Biochemist: The target is a YdhG-like domain-containing protein from Alphaproteobacteria: MRPFDDPNVASAYEAFAADTRSGALDLRDLVFATAQELQPAVSVTEALRWGQPAYLSPKGTTIRLGGHTSARFALFVHCQTRLIGEFTSAFPGADRIDGNRAILFDEVGQIDPVRHGWLIARALTYHR

The starting binder is a nanobody, numbered sequentially along its chain: EVQLVESGGGLVQPGGSLTLSCAASGFTSSINIMAWYRQAPGKKRELVAYIYLSGSTYYMKSVKGRFTISRDNAKNSVYLQMNSLRAEDTAVYYCAASGFLGSGPYWGQGTLVTVSS

A model of the two together, with the target as the first chain:
């Protein structure tokens, strides 16, 4: 697990319910792994946005991780992007989706590092 | 056109070994991630292992220590060395790959591995 540089983000993860925390931490590791493996590697800033852990890159759009009223945890993207549309076109029927803003998860086993890493890579490079 | 071609499947006894290969062609840039999935009869497809261009790897819990993924970047090929095979490893194995900046994903047609006495 990647250490936290920002204690406020660490506190936000500690405040999640346990099953939300475990899924969000796995997605967090995938965000950093995806960024490191891009060519060139992408620098990711970890911060809070509206109290949620958020992941920002110089040429991307914000990813947020946290709980959701209809799922145990979720990966959020900016709702005004085409990211969800691109993702569902690439992987039709593979995930529960909340509009144009989120991928919903009910257990950690639903994280697919290839599929969800694809979405993360698009988010981190969205404005390139 | 992008193509992934798997090979190396077959019938093997429990405790035996097989090596799966997958050759990718038609990519115009480097392949970021290559992966093996499997689908047993009546089950959902599941991720088995993946490997990044850098060589970083992941394995599902039930195969860790028994399977080894590797890649040859000059040949755009990925391999799965499967040792200590068990009946529960019986499945169609699929190669998957994607490039950088959201290229892909692309899938092979699958190769059958049967582990039986």
């Amino acid at each position: 697990m990647r250490p936290f540089d920002d204690p406020n983000v660490a506190s936000a993860y500690e405040a999640f319910a346990a099953d939300t925390r475990s899924g969000a931490l796995d997605l967090r590791d995938l965000v950093f792994a995806t960024a490191q493996e891009l060519q060139p590697a992408v620098s990711v800033t970890e911060a809070l946005r509206w109290g949620q852990p958020a992941y920002l890159s110089p040429k991307g759009t914000t990813i947020r991780l946290g709980g959701h009223t209809s799922a145990r945890f979720a990966l959020f993207v900016h709702c005004q992007t085409r990211l969800i549309g691109e993702f569902t076109s690439a992987f039709p029927g593979a995930d529960r989706i909340d509009g144009n803003r989120a991928i919903l998860f009910d257990e950690v086993g639903q994280i697919d590092p290839v599929r969800h890493g694809w979405l993360i890579a698009r988010a981190l490079t969205y404005h390139r | 056109e992008v193509q992934l071609v798997e090979s190396g499947g077959g019938l093997v006894q429990p405790g035996g070994s097989l090596t799966l290969s997958c050759a990718a062609s038609g990519f115009t840039s480097s392949i970021n991630i290559m992966a093996w999935y499997r689908q047993a009869p009546g089950k959902k497809r599941e991720l088995v292992a993946y490997i990044y261009l850098s060589g970083s790897t992941y394995y599902m819990k039930s195969v860790k220590g028994r399977f080894t993924i590797s890649r040859d970047n000059a040949k755009n090929s990925v391999y799965l060395q499967m040792n200590s095979l068990r009946a529960e490893d019986t499945a169609v194995y699929y190669c998957a790959a994607s490039g950088f900046l959201g290229s892909g994903p692309y899938w092979g047609q699958g190769t059958l591995v049967t582990v039986s006495s």

Where do they meet?

Structural biologist: Every structure and binding verdict here is computed rather than measured. The site is largely helical. In the binder's CDR2, Y52 lies against target E37, while S54 and S56 hydrogen-bond to it. Binder I33 meets target V114, binder L47 and Y50 cover target P113, and framework Y37 hydrogen-bonds to target D112. From CDR3, F100 contacts target L38 and Q39, L101 target T125, and P105 target F91.

Biochemist: How does the binder's S30→G/S56→G/F100→Y variant stack up against the start?

Structural biologist: Far behind it, as predicted. Binder S30, in CDR1, has no stable contact to lose, but G56 lacks the hydroxyl that bonds to target E37, and Y100 adds one to the ring beside target L38. The variant cannot be placed reliably, and no single change can be blamed.

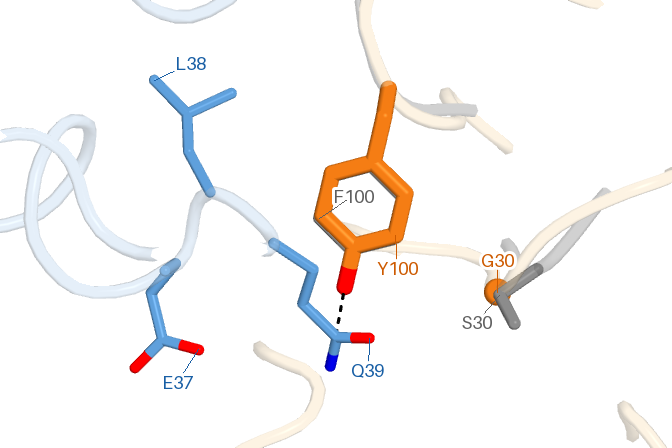
F100→Y and S30→G near target E37, L38 and Q39, with old side chains gray, new ones orange and target residues blue. Here and below, any dashes link polar atoms that lie close in one sampled model; some don't hold up in repeat predictions, and the text doesn't count them.

Biochemist: Claim: A35→D makes a better binder than the running best. Agree or disagree?

Structural biologist: Disagree; it is predicted to bind far worse. A35, in CDR1, grazes target V114. No dependable complex emerges with aspartate, plausibly because burying a charge beside valine is costly.

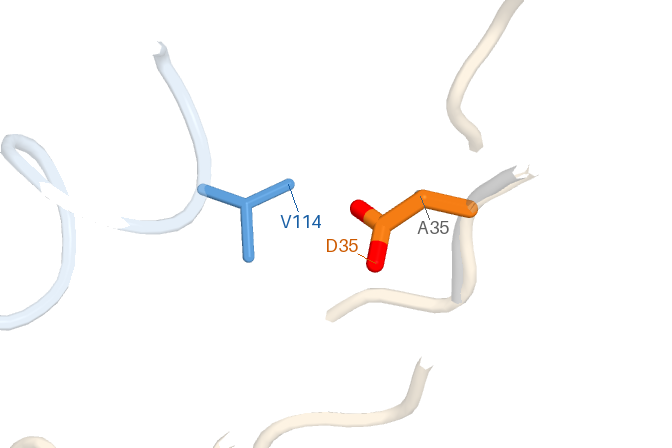
A35→D overlaid on the earlier pose, beside target V114.

Biochemist: Help me understand how A35→D/Y52→F/F100→L affects recognition.

Structural biologist: Predicted recognition suffers greatly, leaving the new contacts uncertain. Binder position 52 loses its hydroxyl near target E37, and position 100 its ring against target L38. The aspartate is very damaging alone, so this says little about the other changes.

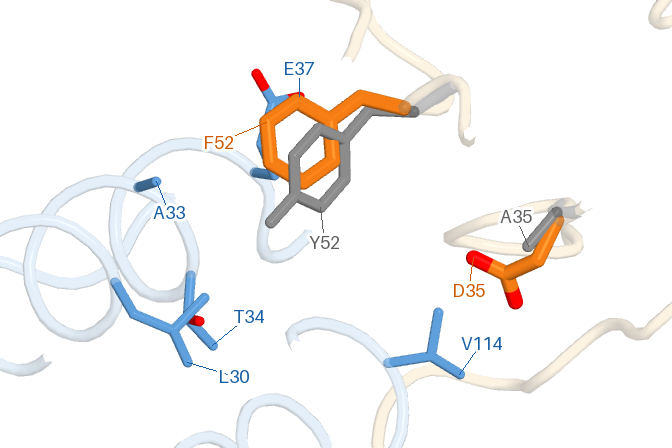
Y52→F and A35→D overlaid on the earlier pose, with target A33, E37 and V114.

Biochemist: Is complex formation favoured or disfavoured by S56→A?

Structural biologist: Disfavoured, in the model. The binder's serine hydrogen-bonds to target E37, whereas alanine makes no lasting contact. The missing hydroxyl probably explains the decline.

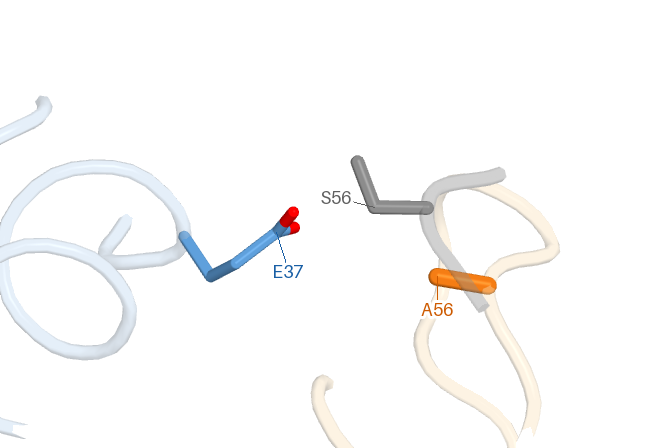
S56→A beside target E37.

Biochemist: Is Y52→M better, worse or the same for binding?

Structural biologist: Far worse, by prediction. Binder Y52 rests on target E37, and methionine yields no trustworthy arrangement. A flexible chain may be a poor substitute for that flat ring.

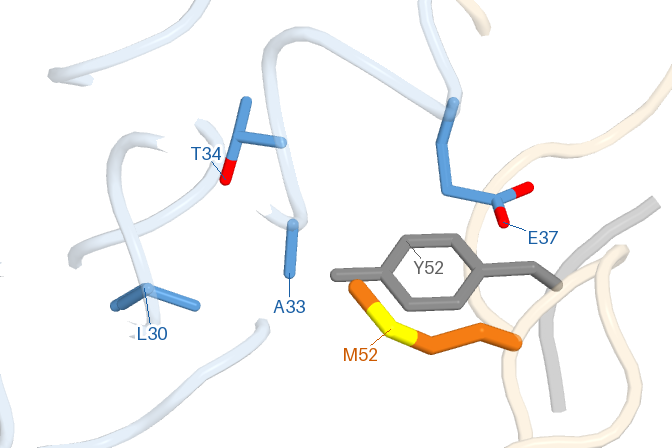
Y52→M with target L30, A33, T34 and E37.

Biochemist: Evaluate the effect of A35→L/Y52→R/S54→N on affinity.

Structural biologist: Predicted affinity decreases sharply. The binder gains bulk near target V114 and replaces a ring and a hydroxyl that engage target E37. Arginine could in principle pair with glutamate, but there is no reliable structure to support that or to separate the changes.

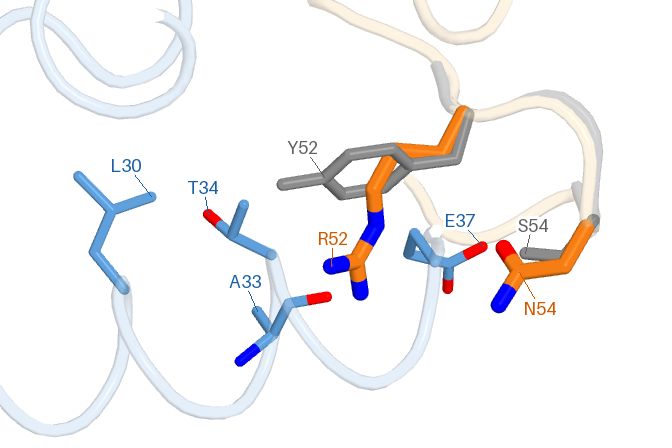
Y52→R and S54→N overlaid on the earlier pose, near target A33 and E37.

Biochemist: How does Y52→W/S98→R/G102→A compare with the running best?

Structural biologist: Behind it on predicted binding. In CDR3, S98 brushes target W118, and G102 brushes target W118 and R122. Enlarging these and the ring beside target E37 may crowd the interface, though the variant's placement is uncertain.

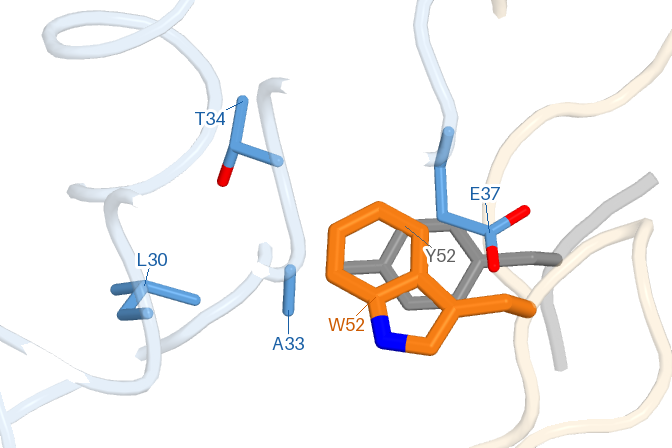
Y52→W with target L30, A33, T34 and E37.

Biochemist: Suppose I claim that L101→F binds better. Do you agree?

Structural biologist: I disagree; it is predicted to be about equal. Phenylalanine keeps leucine's contact with target T125 and also reaches target R128. The extra contact brings no evident gain, so the binder retains L101.

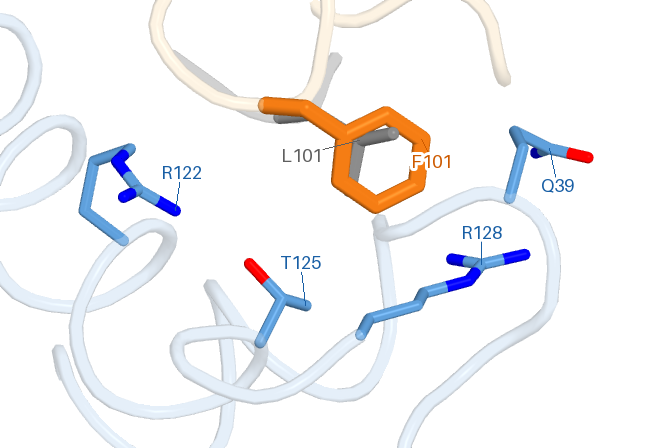
L101→F with target R122, T125 and R128.

Biochemist: What does S54→Y do to recognition?

Structural biologist: Modelled recognition suffers badly. Binder S54 hydrogen-bonds to target E37, and with tyrosine the binding mode is unresolved. Tyrosine's hydroxyl sits much farther from the backbone, probably too far to do the same job.

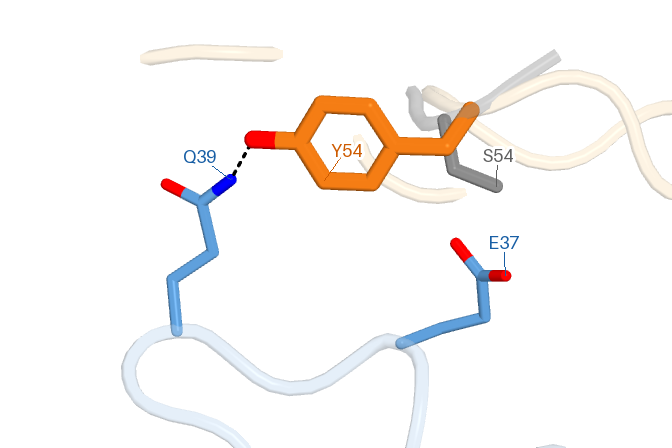
S54→Y near target E37 and Q39.

Biochemist: Does I33→F/G104→W/P105→Y favour or disfavour the complex?

Structural biologist: It strongly disfavours it, in the prediction. Binder I33 sits against target V114, binder P105 against target F91, and binder G104 skims target A90 and W118. So many new rings may overfill this hydrophobic patch, but no credible geometry shows where.

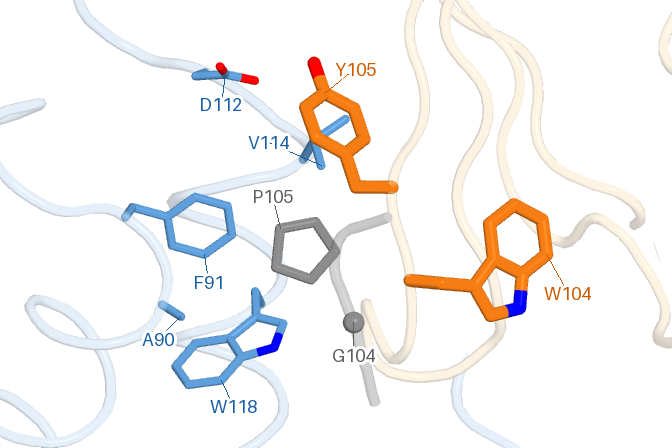
P105→Y and G104→W with target A90, F91, V114 and W118.

Biochemist: Is the Y52→H/L53→T/F100→H variant better, worse or the same?

Structural biologist: Its computed binding is far worse. Smaller, more polar histidines replace the rings against target E37 and L38, and threonine replaces a CDR2 leucine that just reaches target Q39. Lost hydrophobic packing is a plausible cause, although the new contacts cannot be assigned.

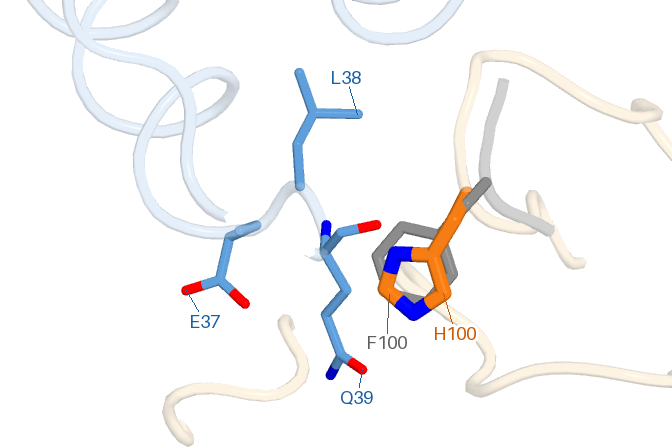
F100→H near target E37, L38 and Q39.

Biochemist: What is the effect of S54→G on affinity?

Structural biologist: Expected affinity falls steeply, with no well-defined complex. Glycine removes the hydroxyl that bonds to target E37 and loosens CDR2. Together with the tyrosine result, this suggests that the position needs a short hydrogen-bond donor.

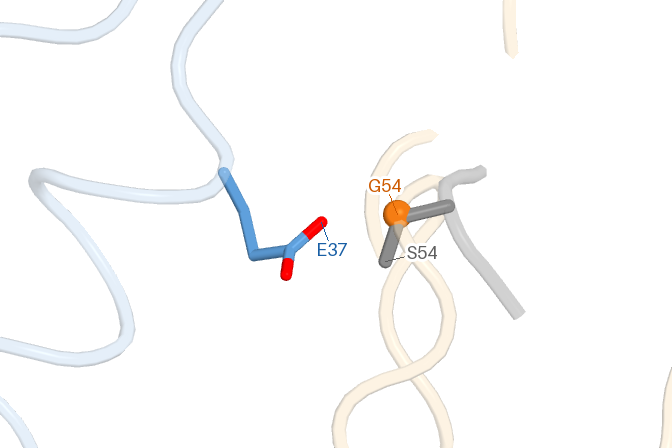
S54→G beside target E37.

Biochemist: How does P105→W stack up against the running best?

Structural biologist: Roughly level in predicted binding. Tryptophan preserves proline's contact with target F91 and adds target V114. This CDR3 position apparently tolerates bulk without profiting from it, so the starting design remains the running best.

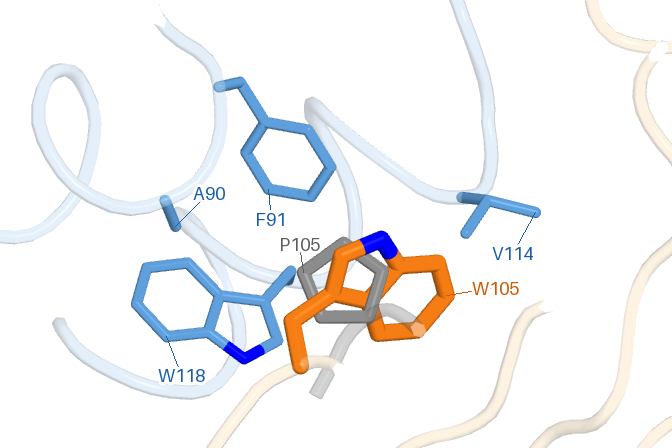
P105→W with target F91, V114 and W118.

Biochemist: Claim: S30→I makes a better binder. Agree or disagree?

Structural biologist: Agree; it is predicted to bind far better, and becomes the running best. Where serine has no stable partner, isoleucine lies against target Q39. Binder N32 also gains a hydrogen bond to the backbone of target E37, binder I33 reaches target P113, and binder Y52 reaches target A33, although binder S56 loses its bond to target E37. The added nonpolar surface seems to help the neighbouring residues settle.

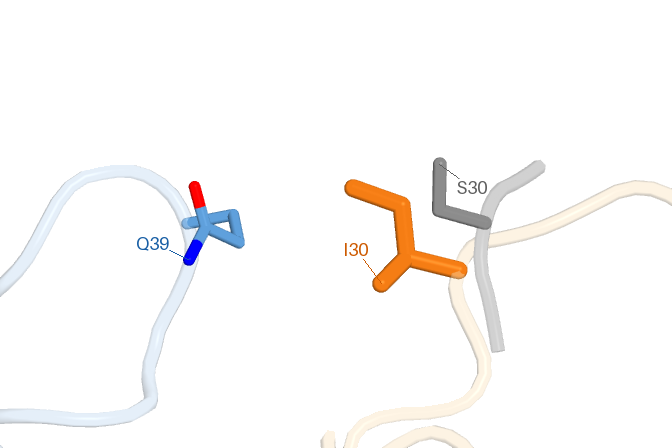
S30→I beside target Q39.

Biochemist: With I30 in place, how does S56→N affect recognition?

Structural biologist: Predicted recognition looks essentially the same. Binder S56 now only grazes target E37, and the longer asparagine restores a hydrogen bond. That bond may merely repay the cost of displacing water, and the change is not kept.

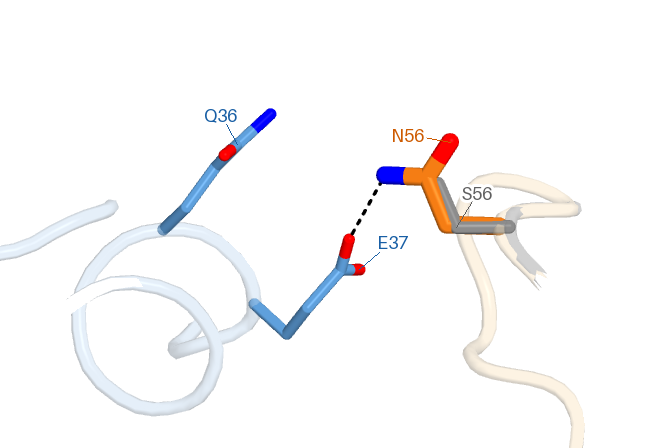
S56→N near target Q36 and E37.

Biochemist: Is complex formation favoured or disfavoured by S56→N/Y58→G/S103→P?

Structural biologist: Favoured, in the model, and all three changes are kept. Binder N56 again bonds to target E37. Position 58, in CDR2, has no persistent contact before or after, while P103, unlike the serine, lightly touches target A90 and W118. Binder L101 loses contact with target L38. Proline may stiffen CDR3, but the contacts do not clearly explain the gain. Since S56→N alone is neutral, one or both of its companions probably matter.

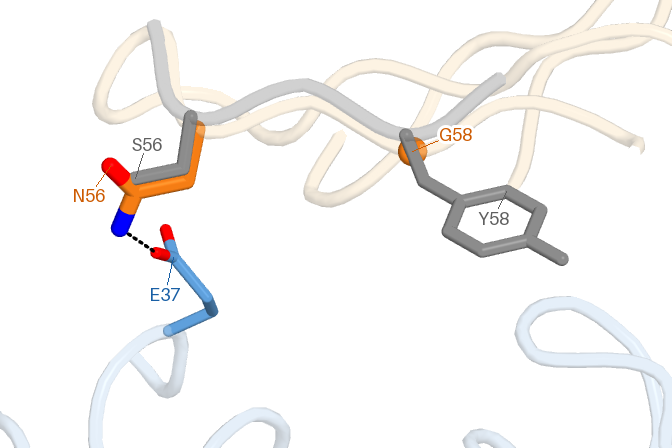
S56→N and Y58→G with target E37.

Biochemist: Which design is best overall?

Structural biologist: The S30→I/S56→N/Y58→G/S103→P variant, which has a confidently modelled interface and is predicted to bind far better than the start. Its sequence is: EVQLVESGGGLVQPGGSLTLSCAASGFTSIINIMAWYRQAPGKKRELVAYIYLSGNTGYMKSVKGRFTISRDNAKNSVYLQMNSLRAEDTAVYYCAASGFLGPGPYWGQGTLVTVSS

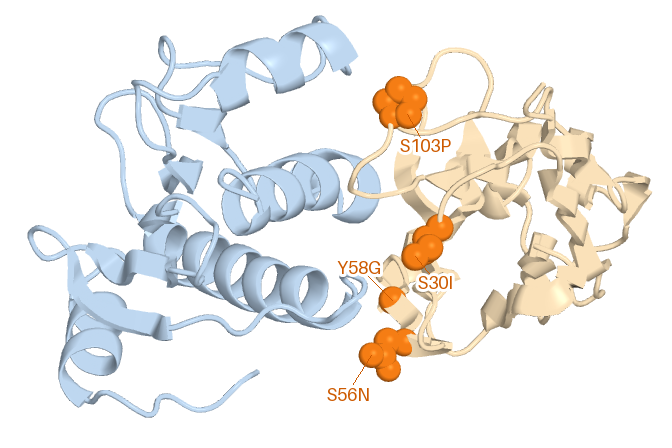
The final complex, with the target pale blue, the binder pale orange and the changed side chains as orange spheres.

Biochemist: So what does this target want from a binder?

Structural biologist: The predictions favour surrounding target E37 with a tyrosine at binder position 52 and compact hydrogen-bond donors at 32, 54 and 56. They also favour nonpolar side chains against target Q39, supplied by binder I30 and L53, with I30 the clearest individual gain.

Binder I33, L47, Y50 and P105 cover the hydrophobic patch of target P113, V114 and F91, while binder Y37 bonds to target D112. The ring of binder F100 nestles among target T34, E37, L38, G117 and A121. The backbone of binder residues 100 to 102 hydrogen-bonds to target R122, with G102 also bonding to target W118. These roles come from the modelled structure, and most are untested by single changes.

The predictions argue against aspartate at binder position 35, methionine at 52, glycine or tyrosine at 54 and, in the starting design, alanine at 56. Larger aromatics at 101 or 105 are tolerated, but add contacts without improving predicted binding.